A nanobody against a streptococcal branched-chain amino acid ABC transporter substrate-binding protein

The surface this nanobody covers is mostly helical, with a neighbouring loop near the target's N-terminus, and it mixes hydrophobic side chains with amides and charged groups. The target is a branched-chain amino acid ABC transporter substrate-binding protein from Streptococcus, or possibly one domain of it. Every structure and effect on binding described here is a computed estimate, and none has been measured.

Target sequence: MAVNDFNTIDAIGTNQEGDLTLLIADHLDWRDEKKHLLILQTKINRYLDFIQDEEYKEYFEGEFSQFIIDIHFQFGWSENCRKFLKQVVEITKPLNIIIRIETDV

Starting nanobody: QVQLVESGGGLVQAGGTLKLSCAASGSIIPIATLAWYRQAPGKQRELVASIYNEELIGYADSVKGRFTISKDNAENTLYLRMNSLKPEDTAVYYCKASWLLPTGYYSYWGQGTQVTVSS

Predicted starting complex, target first:
Amino acid sequence: MAVNDFNTIDAIGTNQEGDLTLLIADHLDWRDEKKHLLILQTKINRYLDFIQDEEYKEYFEGEFSQFIIDIHFQFGWSENCRKFLKQVVEITKPLNIIIRIETDV
Amino acid sequence: QVQLVESGGGLVQAGGTLKLSCAASGSIIPIATLAWYRQAPGKQRELVASIYNEELIGYADSVKGRFTISKDNAENTLYLRMNSLKPEDTAVYYCKASWLLPTGYYSYWGQGTQVTVSS
Repeated sequence: MAVNDFNTIDAIGTNQEGDLTLLIADHLDWRDEKKHLLILQTKINRYLDFIQDEEYKEYFEGEFSQFIIDIHFQFGWSENCRKFLKQVVEITKPLNIIIRIETDV
Repeated sequence: QVQLVESGGGLVQAGGTLKLSCAASGSIIPIATLAWYRQAPGKQRELVASIYNEELIGYADSVKGRFTISKDNAENTLYLRMNSLKPEDTAVYYCKASWLLPTGYYSYWGQGTQVTVSS
């Protein structure tokens, strides 16, 4: 499961604070930046649908007040990706969804 | 406001074919992530298929190879062609449009269309 599997959540669990944490495993390099950003946008949209439609309730009981989307970039992130994710942060803030970035490089 | 209206549901025997349509009242089909969901009695709603741009397509494992999602931007319509239908495909089928714009996240649901597959 990875960023180009558009319908899937790559990993999901709870953190020590009880927040629902969802992983995007981005294994793609940035040689085709335009396509990579399109894929990432589609994946994030799927995650927002999953959270807002409460699909996680099939797997987790209880109510969650905060959600974390943790994006792990295997090949770092480009300047345009950073700009895109700044917009996503502003969009997700009123939804109580935190975007976190991890990189291998 | 966007309205989504499903049609094409009905009663069909196992092994049969149906084609669902979802007509949109706005010009959202080219820009949205579009999806079909289904909800069987007593079960949670589940994602069946999704399409963004004509090339970013995904299916649930339970329908791969049997169902085909497509869209027609000119007709502002989303489709689901369902082949080799099984009794377990019996559900209300919903279309959904969502998109992520600089101004926010937007999401709209259709009202649903019933598909019943008899054995």

Residues are numbered sequentially along each chain, without an antibody numbering scheme. In the starting model, the binder's CDR2 lies over target Phe6, Asn7, Leu38, Ile39 and Thr42, while CDR3 meets target Asn45, Leu48, Asp49, Gln52, Asp53 and Ile91. Each mutant is compared with the parent sequence, meaning the best design up to that point. Mutations are always in the binder.

In silico, Leu56 to Ile should greatly lower affinity for the target. This CDR2 leucine rests against target Phe6, Leu38 and Ile39, whereas the mutant cannot be placed reliably on the target. The two residues are equally large and similarly hydrophobic, which suggests that shape matters: isoleucine branches closer to the backbone.

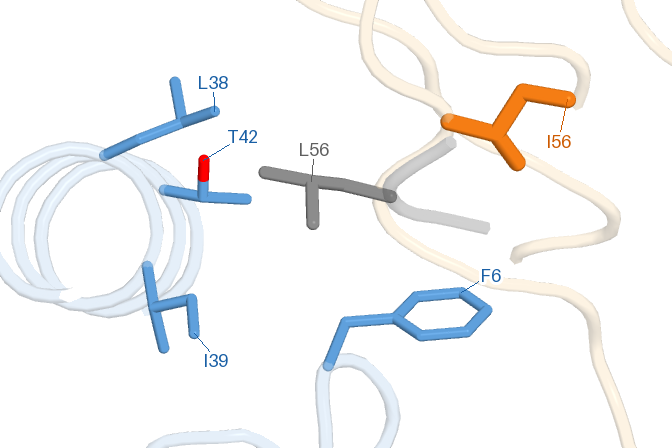
Leu56 to Ile near target Phe6, Leu38, Ile39 and Thr42, with the old side chain in gray, the new one in orange and target residues in blue. These views use one predicted model apiece and draw its polar contacts as dashes; the discussion ignores those that don't recur across predictions.

Introducing Ser98 to Thr into CDR3 sharply decreases predicted affinity. The serine hydrogen-bonds to target Asn45 and Asp49, and the mutant yields no dependable model of the complex. Threonine keeps the hydroxyl, so its extra methyl group may crowd the site or turn that hydroxyl away from its partners.

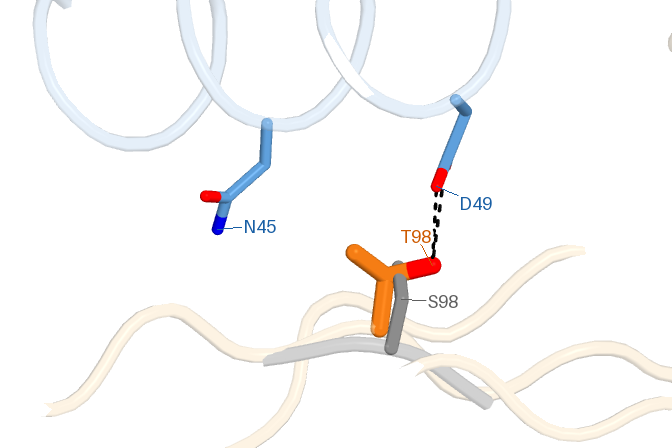
Ser98 to Thr beside target Asn45 and Asp49.

Relative to the parent sequence, Thr33 to Asp, Tyr52 to Leu and Leu56 to Val together make a poorer predicted binder. In CDR1, where threonine only grazed target Asn45, Asp33 hydrogen-bonds to it and forms a salt bridge with target Arg46. Leu52 keeps target Leu38 but trades Thr42 for Gln41, and Val56 retains the leucine's partners. Binder Ser50 and the Gly58 backbone lose their hydrogen bonds to target Asn7, which may offset the gains, although no single mutation can be blamed.

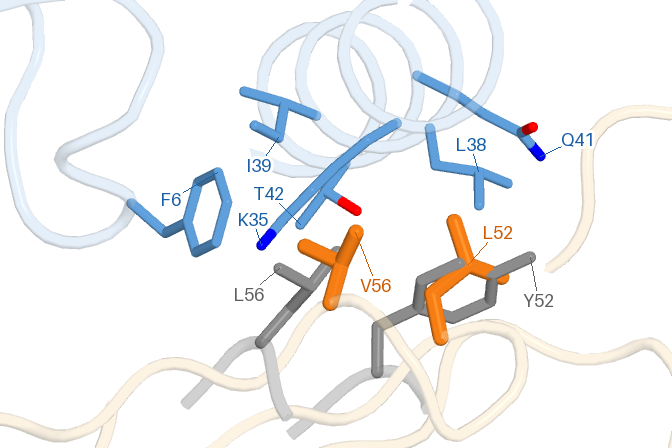
Leu56 to Val and Tyr52 to Leu among target Phe6, Lys35, Leu38, Ile39, Gln41 and Thr42.

Applied to the parent sequence, Glu55 to Val is roughly neutral for modelled binding. Neither side chain at this CDR2 position holds a steady contact with the target, which probably explains why the charge is dispensable here. Binder Tyr52 slips off target Thr42 at no evident cost, and the mutation is not kept.

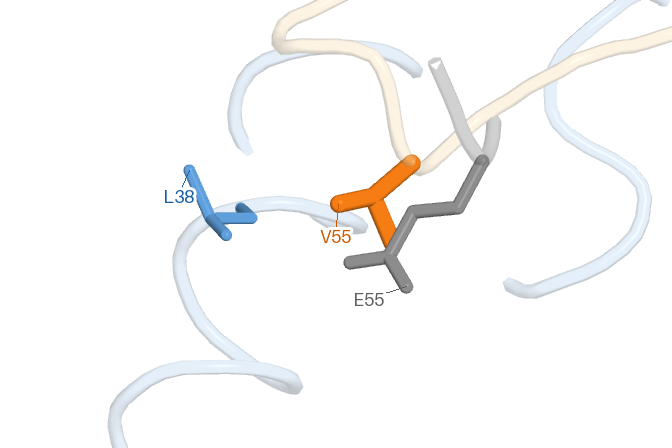
Glu55 to Val near target Leu38.

Swapping Tyr105 to Ile is expected to leave a much weaker binder. The CDR3 tyrosine lies against target Leu48 and Gln52 and hydrogen-bonds to target Asp49, while the mutant has no convincing bound arrangement. Isoleucine is shorter and has no polar group, so it presumably cannot satisfy the aspartate.

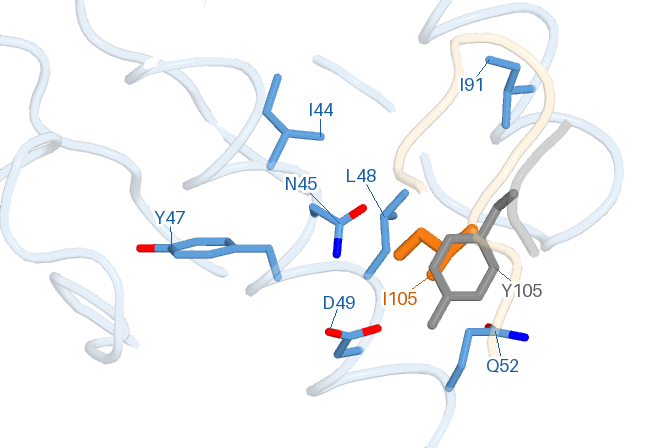
Tyr105 to Ile, laid onto the earlier design's pose, with target Ile44, Asn45, Tyr47, Leu48, Asp49, Gln52 and Ile91.

In silico, Tyr105 to Lys should raise affinity. Lysine gives up target Gln52 but keeps Leu48, adds a hydrogen bond to Asn45 and replaces the hydrogen bond to Asp49 with a salt bridge. A long aliphatic stem with a positive tip appears well suited to a leucine beside an aspartate. Binder Leu100 also gains contact with target Ile44 and a backbone hydrogen bond to target Gln41. This mutant becomes the parent sequence.

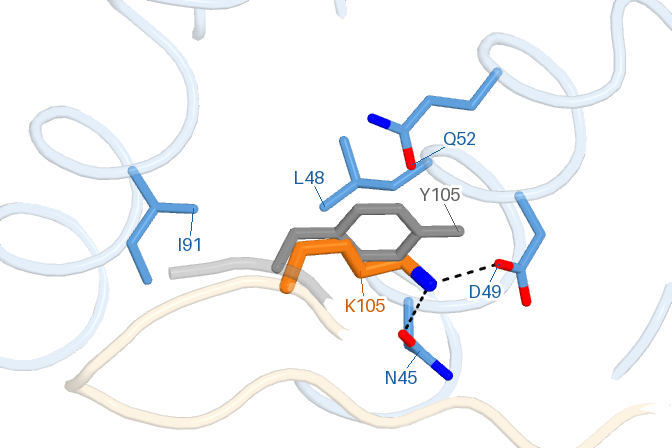
Tyr105 to Lys with target Asn45, Leu48, Asp49, Gln52 and Ile91.

Introducing Thr33 to Leu greatly decreases predicted affinity. In this parent the threonine touches target Phe6, whereas leucine reaches target Asn45 and Arg46 instead. CDR2 loosens as well: binder Ser50 leaves target Phe6, Tyr52 leaves target Thr42, and binder Glu55 loses a salt bridge that it makes to target Lys35 in this background. The larger side chain may fit poorly with these particular neighbours.

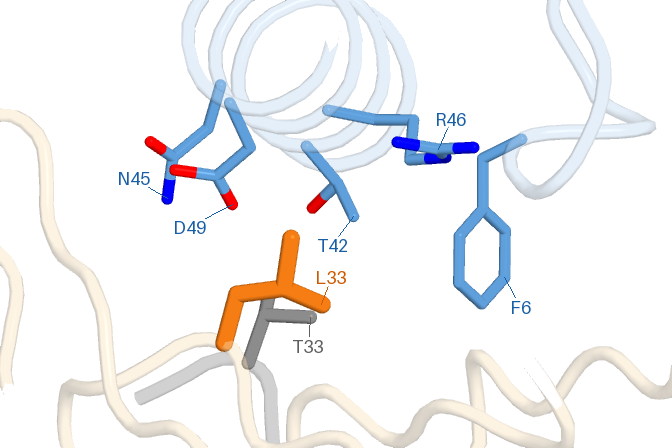
Thr33 to Leu with target Phe6, Thr42, Asn45, Arg46 and Asp49.

Relative to the parent sequence, Ile31 to Asn, Trp99 to Leu and Lys105 to Tyr make a far poorer predicted binder. Position 31 in CDR1 has no steady contact before or after, and position 99 in CDR3 loses only a marginal one with target Asn45. Tyr105 still engages target Asn45, Leu48 and Asp49, but without the salt bridge. Despite some new contacts elsewhere, binder Ser98 loses its hydrogen bond to target Asn45, and Tyr52 and Leu56 both leave target Thr42. The individual contributions cannot be separated.

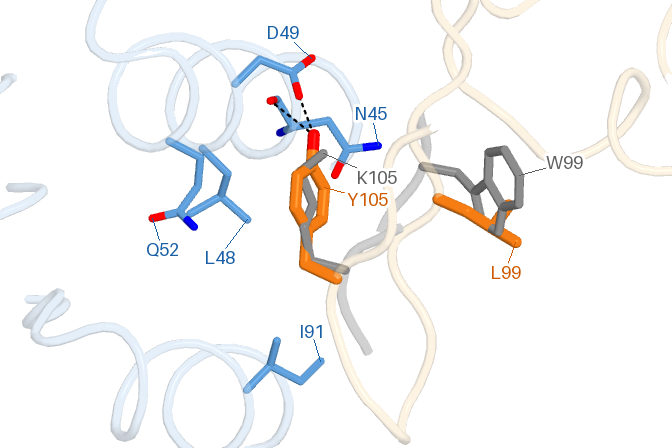
Lys105 to Tyr and Trp99 to Leu with target Asn45, Leu48, Asp49, Gln52 and Ile91.

Applied to the parent sequence, Tyr52 to Lys strongly disfavors modelled binding. The tyrosine covers target Phe6, Leu38 and Thr42, and with lysine the position of the binder becomes uncertain. Exchanging a broad ring for a flexible, charged chain may cost too much packing in this background.

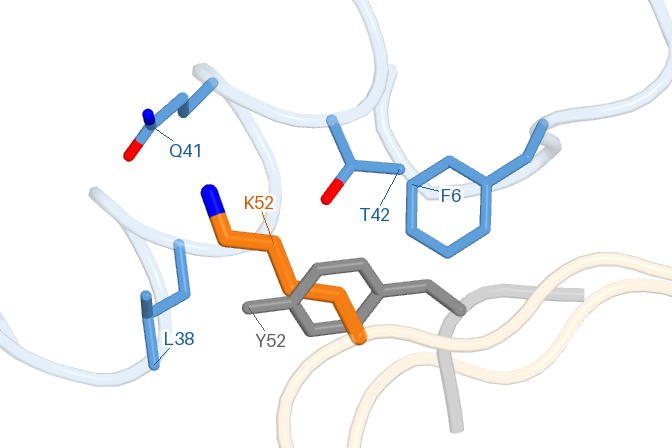
Tyr52 to Lys with target Phe6, Leu38, Gln41 and Thr42.

Swapping Leu56 to Asp, Pro102 to Met and Lys105 to Asn is expected to leave a much weaker binder. In the parent, Leu56 meets target Phe6 and Thr42, Pro102 in CDR3 brushes target Gln87 and Ile91, and Lys105 pairs with target Asp49. No reliable complex emerges for the mutant. A carboxylate on a hydrophobic patch, a loop freed from its proline and a lost salt bridge are all plausible causes.

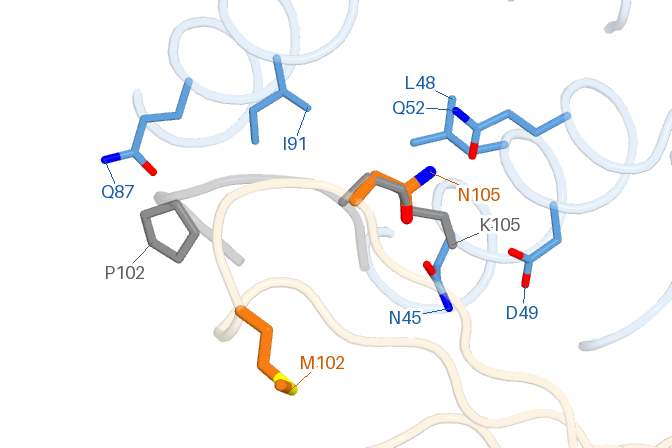
Lys105 to Asn and Pro102 to Met, laid onto the earlier design's pose, with target Asn45, Leu48, Asp49, Gln52, Gln87 and Ile91.

In silico, Tyr52 to Lys, Trp99 to Leu and Lys105 to Tyr together should raise affinity. Lys52 lies along target Leu38 and Thr42 but no longer reaches Phe6, and Leu99 only skims target Asn45, as tryptophan did. Tyr105 recovers its original contacts with target Leu48, Gln52 and Asp49, while binder Leu56 leaves target Thr42. These contacts do not explain the gain. Each mutation has already appeared in a much poorer mutant, so their effects seem to depend on one another. This becomes the parent sequence, differing from the start only by Lys52 and Leu99.

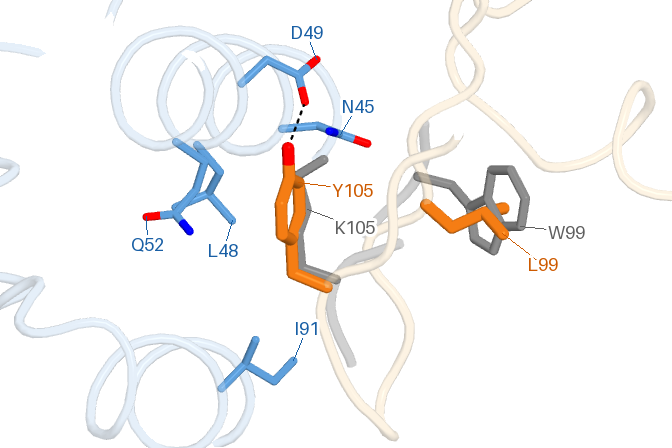
Lys105 to Tyr and Trp99 to Leu with target Asn45, Leu48, Asp49, Gln52 and Ile91.

Introducing Tyr59 to Arg sharply decreases predicted affinity. This CDR2 tyrosine makes only glancing contact with target Asn7, yet the mutant finds no dependable placement. So light a contact hardly accounts for the loss, and the ring may instead support the nanobody's own structure.

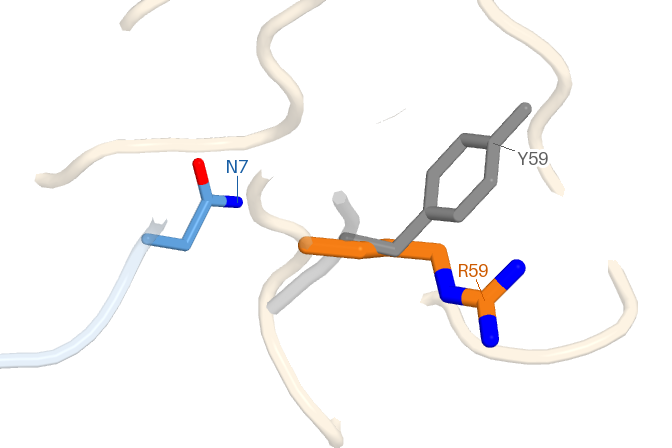
Tyr59 to Arg, laid onto the earlier design's pose, beside target Asn7.

Relative to the parent sequence, Leu100 to His makes a far poorer predicted binder. The CDR3 leucine nestles among target Ile44, Asn45, Leu48 and Ile91, with its backbone hydrogen-bonded to target Gln41. The mutant gives no trustworthy complex, probably because a flat, polar imidazole suits this largely aliphatic site badly.

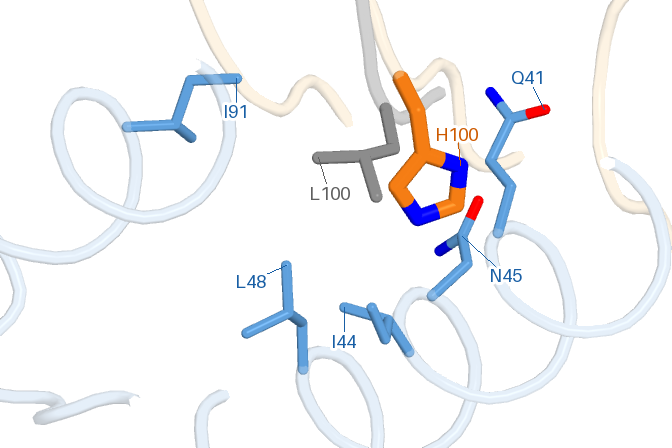
Leu100 to His, laid onto the earlier design's pose, with target Gln41, Ile44, Asn45, Leu48 and Ile91.

Applied to the parent sequence, Leu56 to Ala strongly disfavors modelled binding. Leucine here spans target Phe6 and Leu38, whereas alanine reaches only Phe6. Binder Lys52 also loses target Thr42, and Leu100 loses target Asn45. Taken with the isoleucine mutant, this suggests that the site needs both the bulk and the shape of leucine.

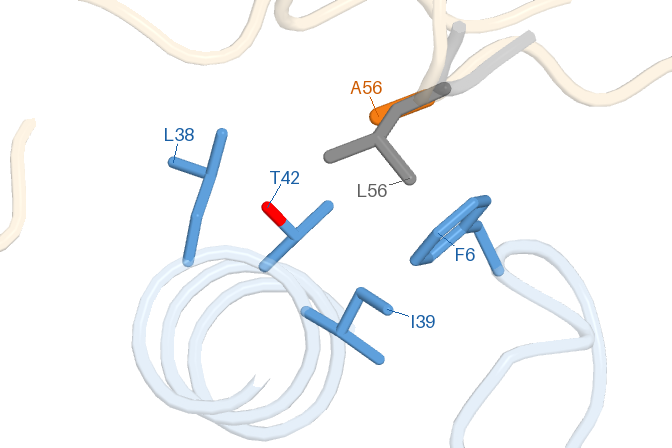
Leu56 to Ala with target Phe6, Leu38, Ile39 and Thr42.

Swapping Ser50 to Gly is expected to leave an about equally good binder. The CDR2 serine hydrogen-bonds to target Asn7, while glycine merely skirts target Phe6 and Asn7. Binder Lys52 leaves target Leu38, but Thr33, Leu56 and Leu100 gain contacts with target Asn45, Thr42 and Gln41, respectively, which may compensate. The parent keeps its serine.

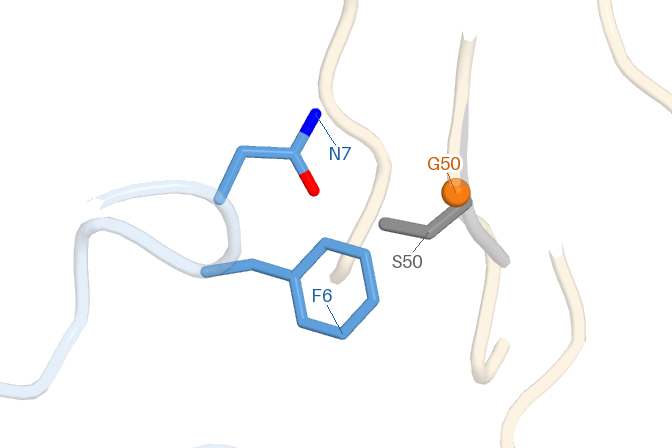
Ser50 to Gly beside target Phe6 and Asn7.

In silico, Thr33 to Leu should raise affinity in the present parent. The threonine's hydrogen bond to target Asn45 gives way to broader packing against target Phe6, Asn45 and Arg46. Binder Leu56 regains target Thr42, Leu100 settles against target Gln41, and framework Trp109 meets target Asp53. The same mutation was strongly unfavorable alongside Tyr52, Trp99 and Lys105, where leucine did not reach Phe6. Lys52 may leave room that the tyrosine ring occupied, although the backgrounds also differ at positions 99 and 105. The mutation is kept.

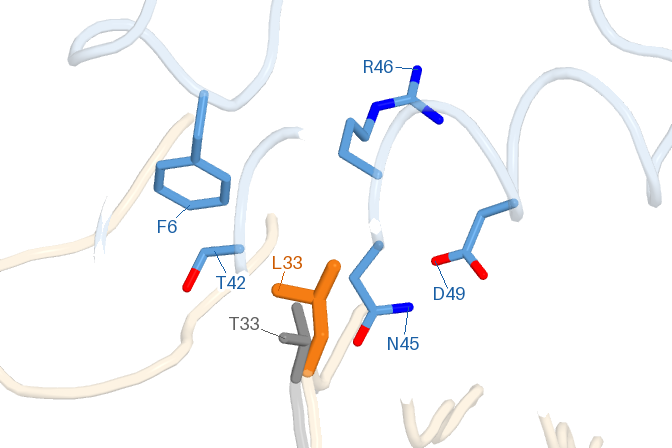
Thr33 to Leu with target Phe6, Thr42, Asn45, Arg46 and Asp49.

This last mutant is the best design overall. It carries Thr33 to Leu, Tyr52 to Lys and Trp99 to Leu, has a confidently modelled interface, and is predicted to bind far better than the starting nanobody.

Final nanobody: QVQLVESGGGLVQAGGTLKLSCAASGSIIPIALLAWYRQAPGKQRELVASIKNEELIGYADSVKGRFTISKDNAENTLYLRMNSLKPEDTAVYYCKASLLLPTGYYSYWGQGTQVTVSS

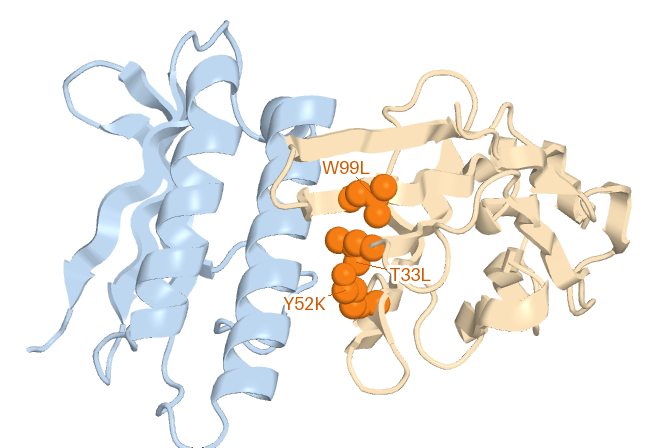
The whole final complex, with the target in pale blue, the binder in pale orange and the side chains that differ from the start as orange spheres.

The predictions favor a binder that covers two hydrophobic patches and satisfies the polar residues beside them. Leucine at binder position 56 suits target Phe6, Leu38, Ile39 and Thr42, and leucine at 100 suits target Ile44, Leu48 and Ile91. Around target Asn45 and Asp49, they favor a small serine at 98 and a long hydrogen-bond donor at 105, either tyrosine or lysine according to background. Binder Lys96, which pairs with target Asp49 and Asp53, and framework Tyr37, Gln44, Leu47 and Trp109 complete the interface, but none was varied.

Leu33, Lys52 and Leu99 are favored as a set with Tyr105, since Leu33 and Lys52 each fare badly when added alone to the Lys105 design. Binder positions 50 and 55 tolerate the replacements tried. The predictions argue against isoleucine or alanine at 56, threonine at 98, histidine at 100, isoleucine at 105 and arginine at 59.